# Fitting a nanobody to an acidic strand surface of a Tenacibaculum DUF6984 protein

This site on the DUF6984 domain-containing protein from Tenacibaculum poses a problem of mixed chemistry. Its strands expose carboxylates, which are costly to strip of water, beside hydrophobic side chains and an arginine. A binder has to cover the nonpolar parts while leaving the charges satisfied. All structures and binding effects described here come from prediction, not from bench experiments.

Target sequence: MIREIREEEKKLIAHIVKDEIEIPKFIRELKDGGMGSISFDLNKKSIRYESLFNAEFIDSDGLLVDIELTIDEQGNLFEFDFFKVDFNKLINYPKYENLTITKCNI

Starting nanobody: QVQLVESGGGLVQPRGSLRLSCAASGFAVSFRPISWYRQAPGKEREMVSTIVGILAVTNYSDSVKGRFTISRDNAKNTVYLHMNSLKPEDTAVYYCNAGPTESYPWGQGTQVTVSS

Numbering is sequential along each chain, without an antibody scheme. Each design is built on, and compared with, the best so far, called the template.

At the start, binder CDR1 meets target N54, D66, E68, F83 and T102. CDR2 runs from target E56 across L64 to the hydrophobic patch of F83, V85 and F87, while CDR3 reaches target R48, E79 and D81.

## Design 1: G53F

Swapping G53 in CDR2 for phenylalanine is predicted to make binding much weaker. The glycine only grazes target E56 and L64, and with a ring in its place the nanobody cannot be positioned reliably. The gap may be too narrow for so much bulk.

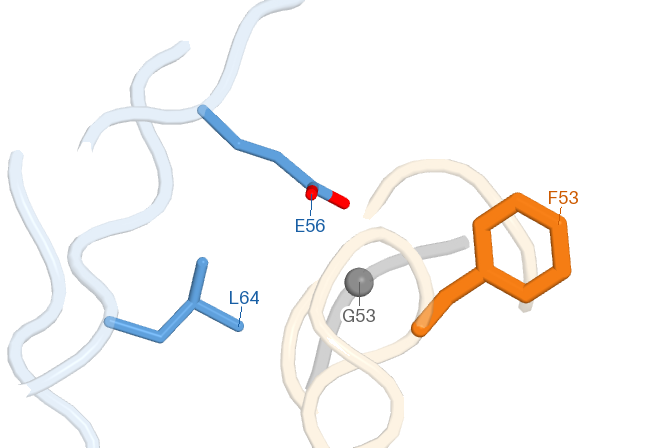
G53F laid onto the earlier pose near target E56 and L64, with the old side chain gray, the new one orange and target residues blue. Here and below, any dashes link polar atoms that lie close in one sampled model; a bond that most other predictions lack is treated as absent in the text.

## Design 2: A28T, F31D and P33A

Together, the CDR1 swaps A28T, F31D and P33A underperform in silico. Position 28 has no lasting target contact either way. D31 keeps the backbone hydrogen bond to target N54 but loses the phenylalanine's contact with T102, and A33 touches target F83 but no longer D66. Binder R32 also stops resting on target E68 and comes near the like-charged R48. Any of these changes could contribute, and none is kept.

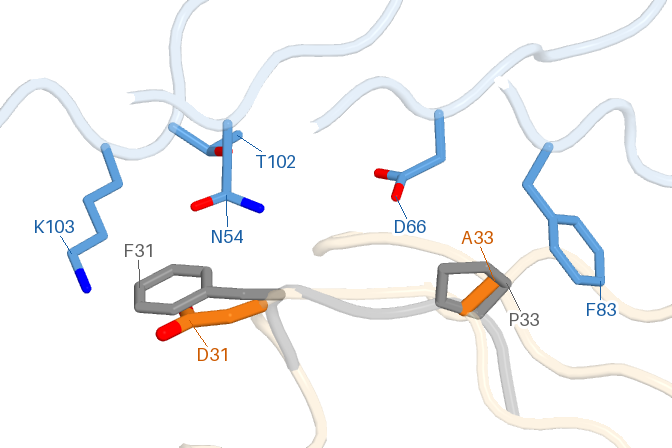
F31D and P33A with target N54, D66, F83, T102 and K103.

## Design 3: T101I, S103N and Y104D

Computed binding drops sharply with T101I, S103N and Y104D in CDR3. In the template, T101 lies against target D81, S103 hydrogen-bonds to E79, and Y104 to R48 and E68. The variant has no dependable placement. An aspartate among these acids could be repelled, but the swaps cannot be judged separately here.

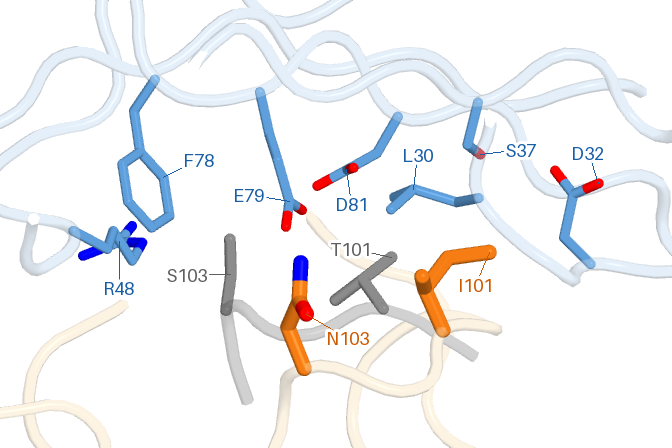
S103N and T101I laid onto the earlier pose, with target L30, D32, S37, R48, F78, E79 and D81.

## Design 4: G53H

G53H is expected to hurt binding badly, and the binder's position becomes uncertain. Histidine could in principle donate a hydrogen bond to target E56, but like phenylalanine it puts a rigid ring where glycine has no side chain.

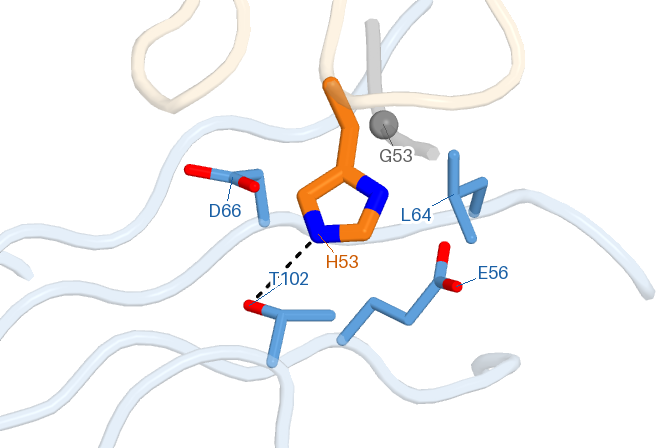
G53H with target E56, L64, D66 and T102.

## Design 5: G53K

With G53K, the nanobody is predicted to bind far more weakly. A flexible, positive lysine might seem suited to target E56, yet no trustworthy complex emerges. Opposite charge apparently cannot make up for the loss of glycine.

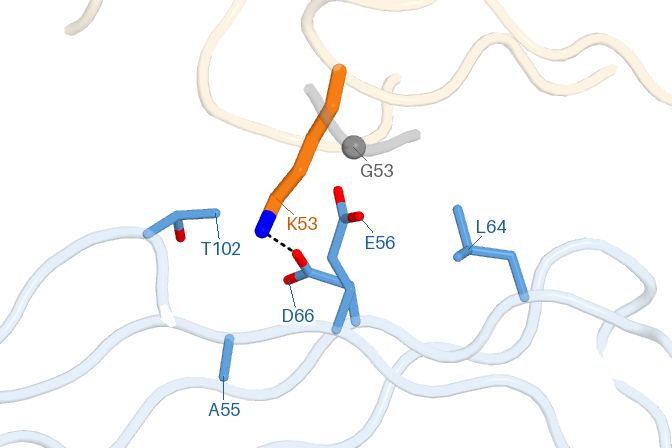
G53K with target A55, E56, L64, D66 and T102.

## Design 6: I54T

Computed binding goes up with I54T in CDR2. The isoleucine engages target E56 through a backbone hydrogen bond. Threonine keeps that bond, adds side-chain hydrogen bonding and settles against the glutamate. It is branched like isoleucine, but its hydroxyl can partner a carboxylate, which probably explains the gain. This design becomes the template.

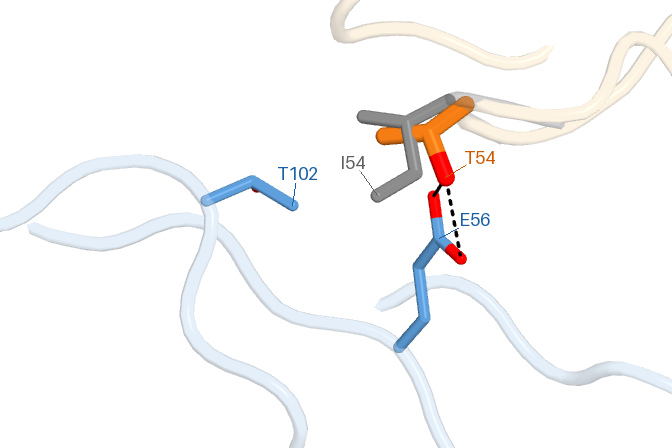
I54T with target E56 and T102.

## Design 7: G53N

On the new template, G53N underperforms by a wide margin in silico. The asparagine does find partners, lying against target E56 and hydrogen-bonding to D66. However, binder V52 loses target F83 and binder V57 loses L64. The side chain seems to gain its polar contact by disturbing the hydrophobic packing of its neighbours.

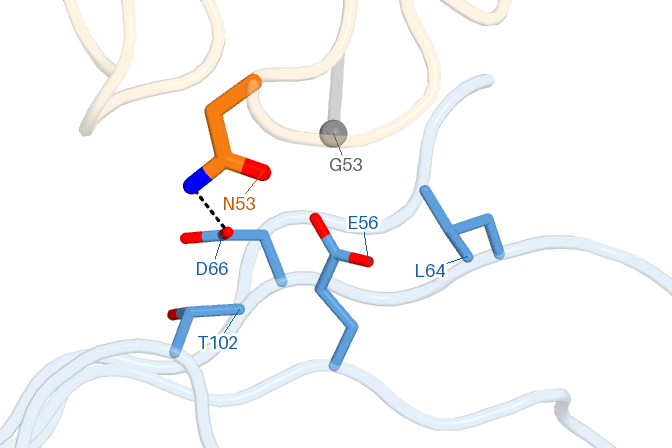
G53N with target E56, L64, D66 and T102.

## Design 8: G53L

G53L is predicted to bind much more weakly. Leucine could offer target L64 a nonpolar partner, but the complex is no longer modelled with confidence. Aromatic, charged, polar and aliphatic replacements have all fared poorly, suggesting that this spot needs glycine's small size or backbone freedom.

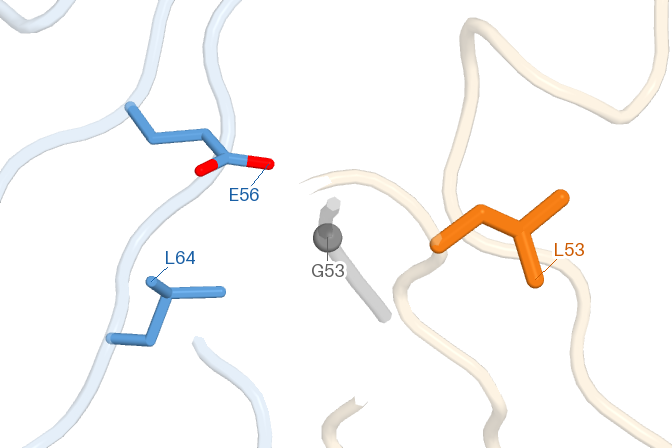
G53L with target E56 and L64.

## Design 9: S103E

The CDR3 swap S103E sends computed binding steeply down. In this template the serine rests against target R48 and hydrogen-bonds to E79 and D81. Glutamate replaces a small donor with a longer, negative side chain facing those acids. Repulsion or crowding is the likely cost, though the variant's pose is too uncertain to tell.

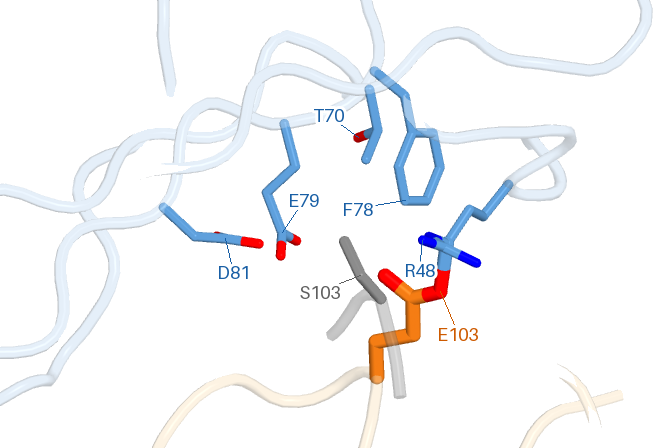
S103E with target R48, T70, F78, E79 and D81.

## Design 10: T50F

T50F, at the base of CDR2, is predicted to bind more tightly. The template's threonine reaches only target F83, whereas phenylalanine spans F83, V85 and F87. Binder V57 also gains target V85, although binder Y37 loses F87 and V52 loses L64. A broad ring probably covers this hydrophobic patch better than a short, partly polar side chain. F50 is carried forward in the new template.

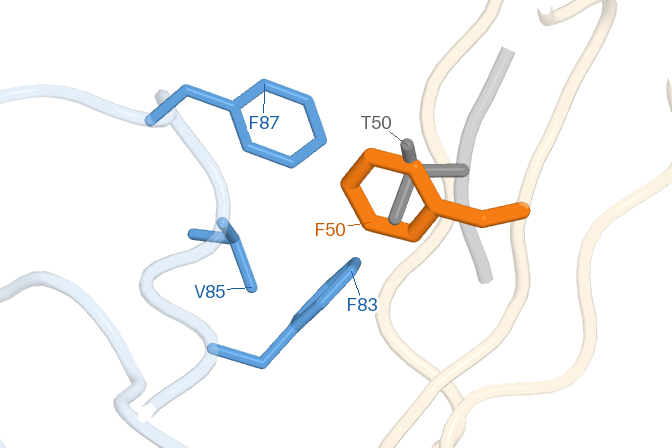
T50F with target F83, V85 and F87.

## Design 11: A56G

A56G leaves computed binding essentially unchanged. Neither residue at this CDR2 position touches the target consistently, so the methyl group seems dispensable. Neighbouring V57 loses target V85 at no evident cost. The template stays as it is.

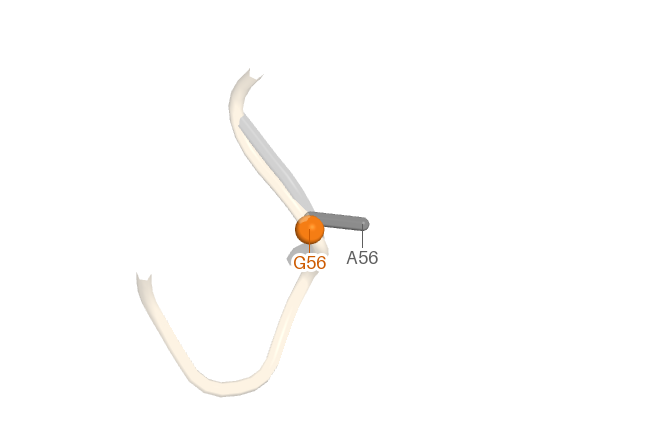
A56G, with no target residue close enough to draw.

## Design 12: T54N, P100R and Y104W

The combination of T54N, P100R and Y104W is expected to hurt greatly. It replaces the threonine bonded to target E56, the proline lying on D81 and F83, and the tyrosine that now hydrogen-bonds to R48 and D81. No reliable pose remains. Larger CDR3 residues may crowd the site, but no single swap can be blamed.

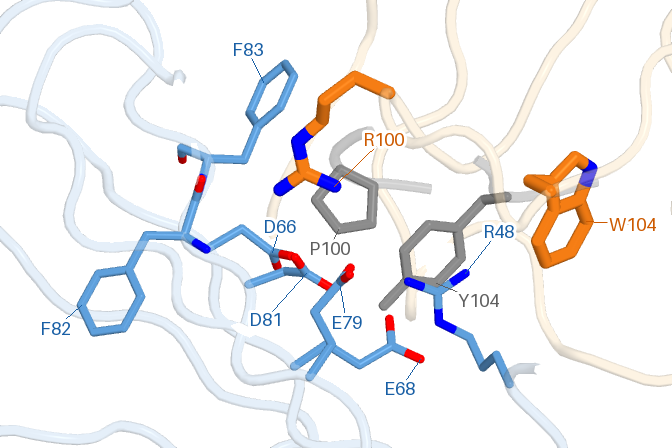
P100R and Y104W laid onto the earlier pose, with target R48, D66, E68, E79, D81, F82 and F83.

## Design 13: P33A

Made alone, P33A is predicted to weaken binding severely. The proline sits against target D66 and F83, and its ring may both fill space and brace CDR1. With alanine, the binder's placement becomes doubtful. Design 2 carried this swap with a milder loss, so the size of the penalty seems to depend on the surrounding sequence.

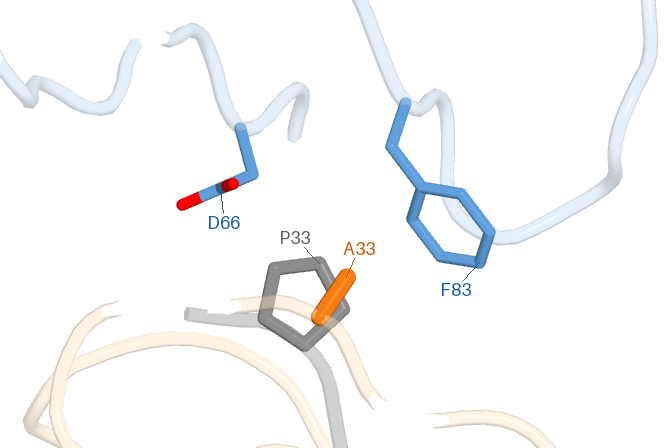
P33A with target D66 and F83.

## Design 14: F31D, T54I and A56G

F31D, T54I and A56G together outperform the template in silico. D31 keeps the backbone bond to target N54 while giving up the ring's contacts with T102 and K103. The restored I54 loses threonine's side-chain bond to target E56, but keeps the backbone bond and now lies against E56, T100 and T102. G56 still has no stable contact.

Removing the ring at 31 may let isoleucine use the surface around target T102, which would reconcile this result with design 6. The gain cannot be assigned to one swap, and all three pass into the new template.

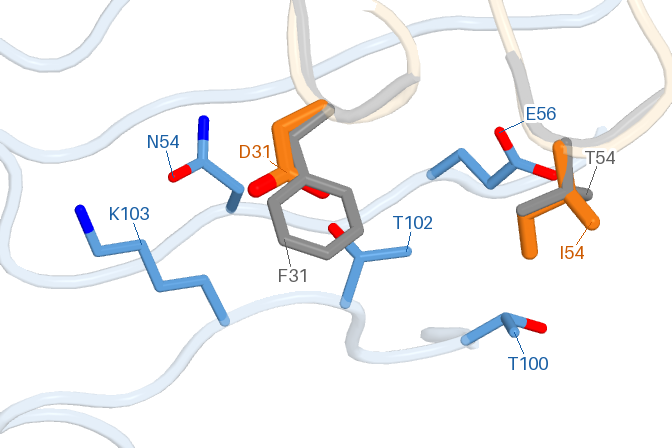
F31D and T54I with target N54, E56, T100, T102 and K103.

## Design 15: P33F, G53K and P100H

Computed binding falls a long way with P33F, G53K and P100H, and no credible pose is found. Both prolines, which flank target F83, give way to larger rings, while lysine replaces the glycine beside E56. G53K was very damaging alone in design 5, so this says little about the proline swaps.

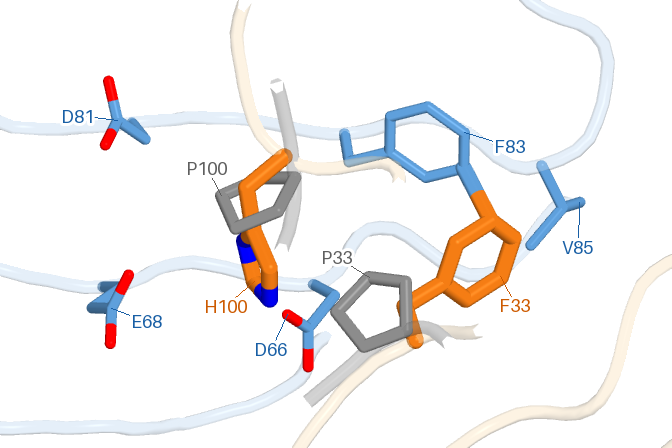
P100H and P33F with target D66, E68, D81, F83 and V85.

## Design 16: T101I

T101I by itself strongly underperforms in silico. The threonine only brushes target R48, E79 and D81, and isoleucine makes no persistent contact. The losses appear further along CDR3: S103 no longer bonds to target R48, and Y104 lets go of D81, which pairs with binder R32 instead. T101 may therefore matter mainly by helping to position the loop.

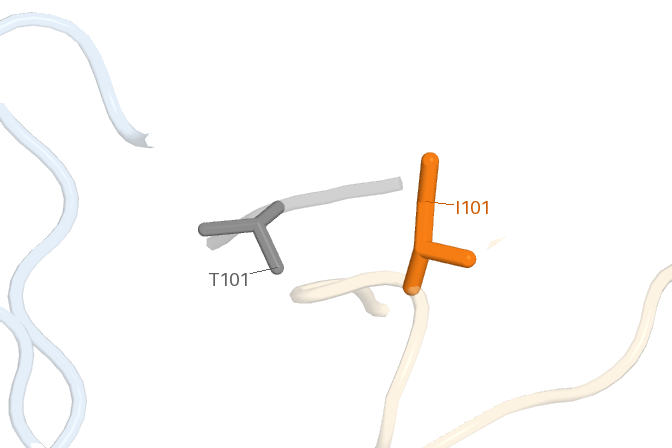
T101I, with the old binder laid onto the new pose and no target residue near enough to draw.

## Design 17: R32K, F50L and V52M

With R32K, F50L and V52M, predicted binding is far weaker. K32 keeps the salt bridge to target E68 but not arginine's packing against it. L50 touches the same patch as phenylalanine, and M52 extends beyond target D66 and F83 to L64, V65 and V85. Elsewhere, binder I54 loses target T100, and Y104 switches its hydrogen bond from D81 to E68. These contacts do not clearly explain so large a drop, but they show that touching more residues need not mean a better fit.

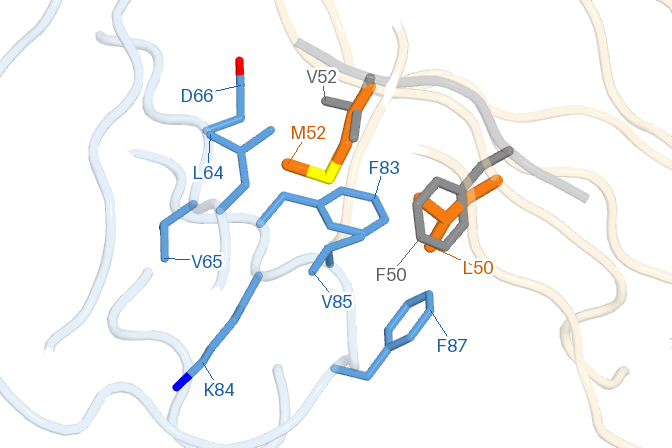
V52M and F50L with target L64, V65, D66, F83, K84, V85 and F87.

## Design 18: Y104F

Y104F is expected to hurt substantially. The tyrosine hydrogen-bonds to target R48 and D81 and lies against R48, E68 and D81. Phenylalanine, lacking only the hydroxyl, holds none of these contacts. The pose shifts, with binder P100 leaving target F83 and S103 losing its bond to R48. The hydroxyl, able both to donate and to accept hydrogen bonds, appears to anchor the ring among these charges.

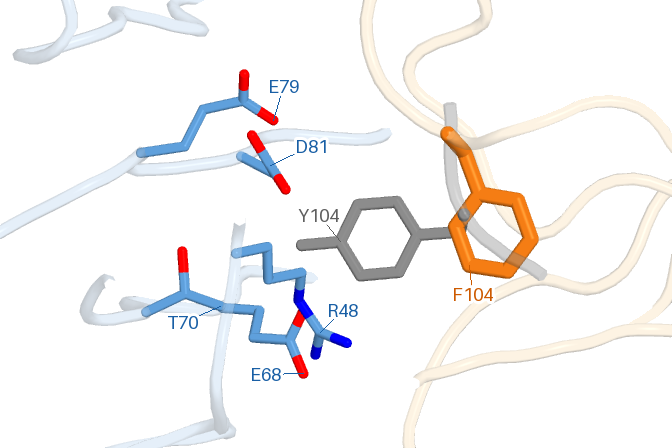
Y104F with target R48, E68, T70, E79 and D81.

## The resulting nanobody

Design 14 is the best overall. It differs from the start by F31D, T50F and A56G, and is predicted to bind much more tightly, with a confidently modelled interface.

Final sequence: QVQLVESGGGLVQPRGSLRLSCAASGFAVSDRPISWYRQAPGKEREMVSFIVGILGVTNYSDSVKGRFTISRDNAKNTVYLHMNSLKPEDTAVYYCNAGPTESYPWGQGTQVTVSS

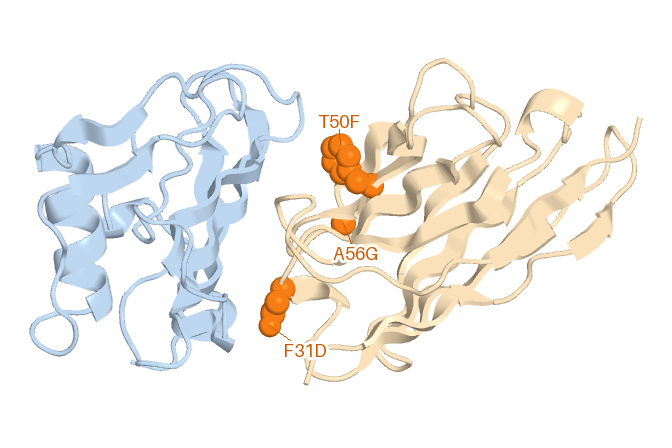
The whole final complex, with the target pale blue, the binder pale orange and side chains that differ from the start as orange spheres.

## What this target wants

On the hydrophobic patch of target F83, V85 and F87, the predictions favor a broad aromatic side chain at binder position 50. Compact P33, V52 and P100 surround target F83, while binder M47 covers F87, V57 meets L64, and N59 bonds to the backbone of V85.

At the charged cluster of target R48, E68, E79 and D81, they favor neutral hydroxyl residues: tyrosine at binder 104, serine at 103 and threonine at 101. Binder R32 supplies a salt bridge to target E68.

Binder positions 31 and 54 hydrogen-bond through the backbone to target N54 and E56, and their side chains may be best chosen together. Threonine at 54 is favored in the starting sequence, while isoleucine serves well alongside D31 and G56.

The predictions argue against replacing G53, trimming P33 to alanine, putting an acid at 103 or isoleucine at 101, and removing the hydroxyl of Y104. As G53 and T101 suggest, even a residue that makes little contact may be needed to keep its neighbours in place.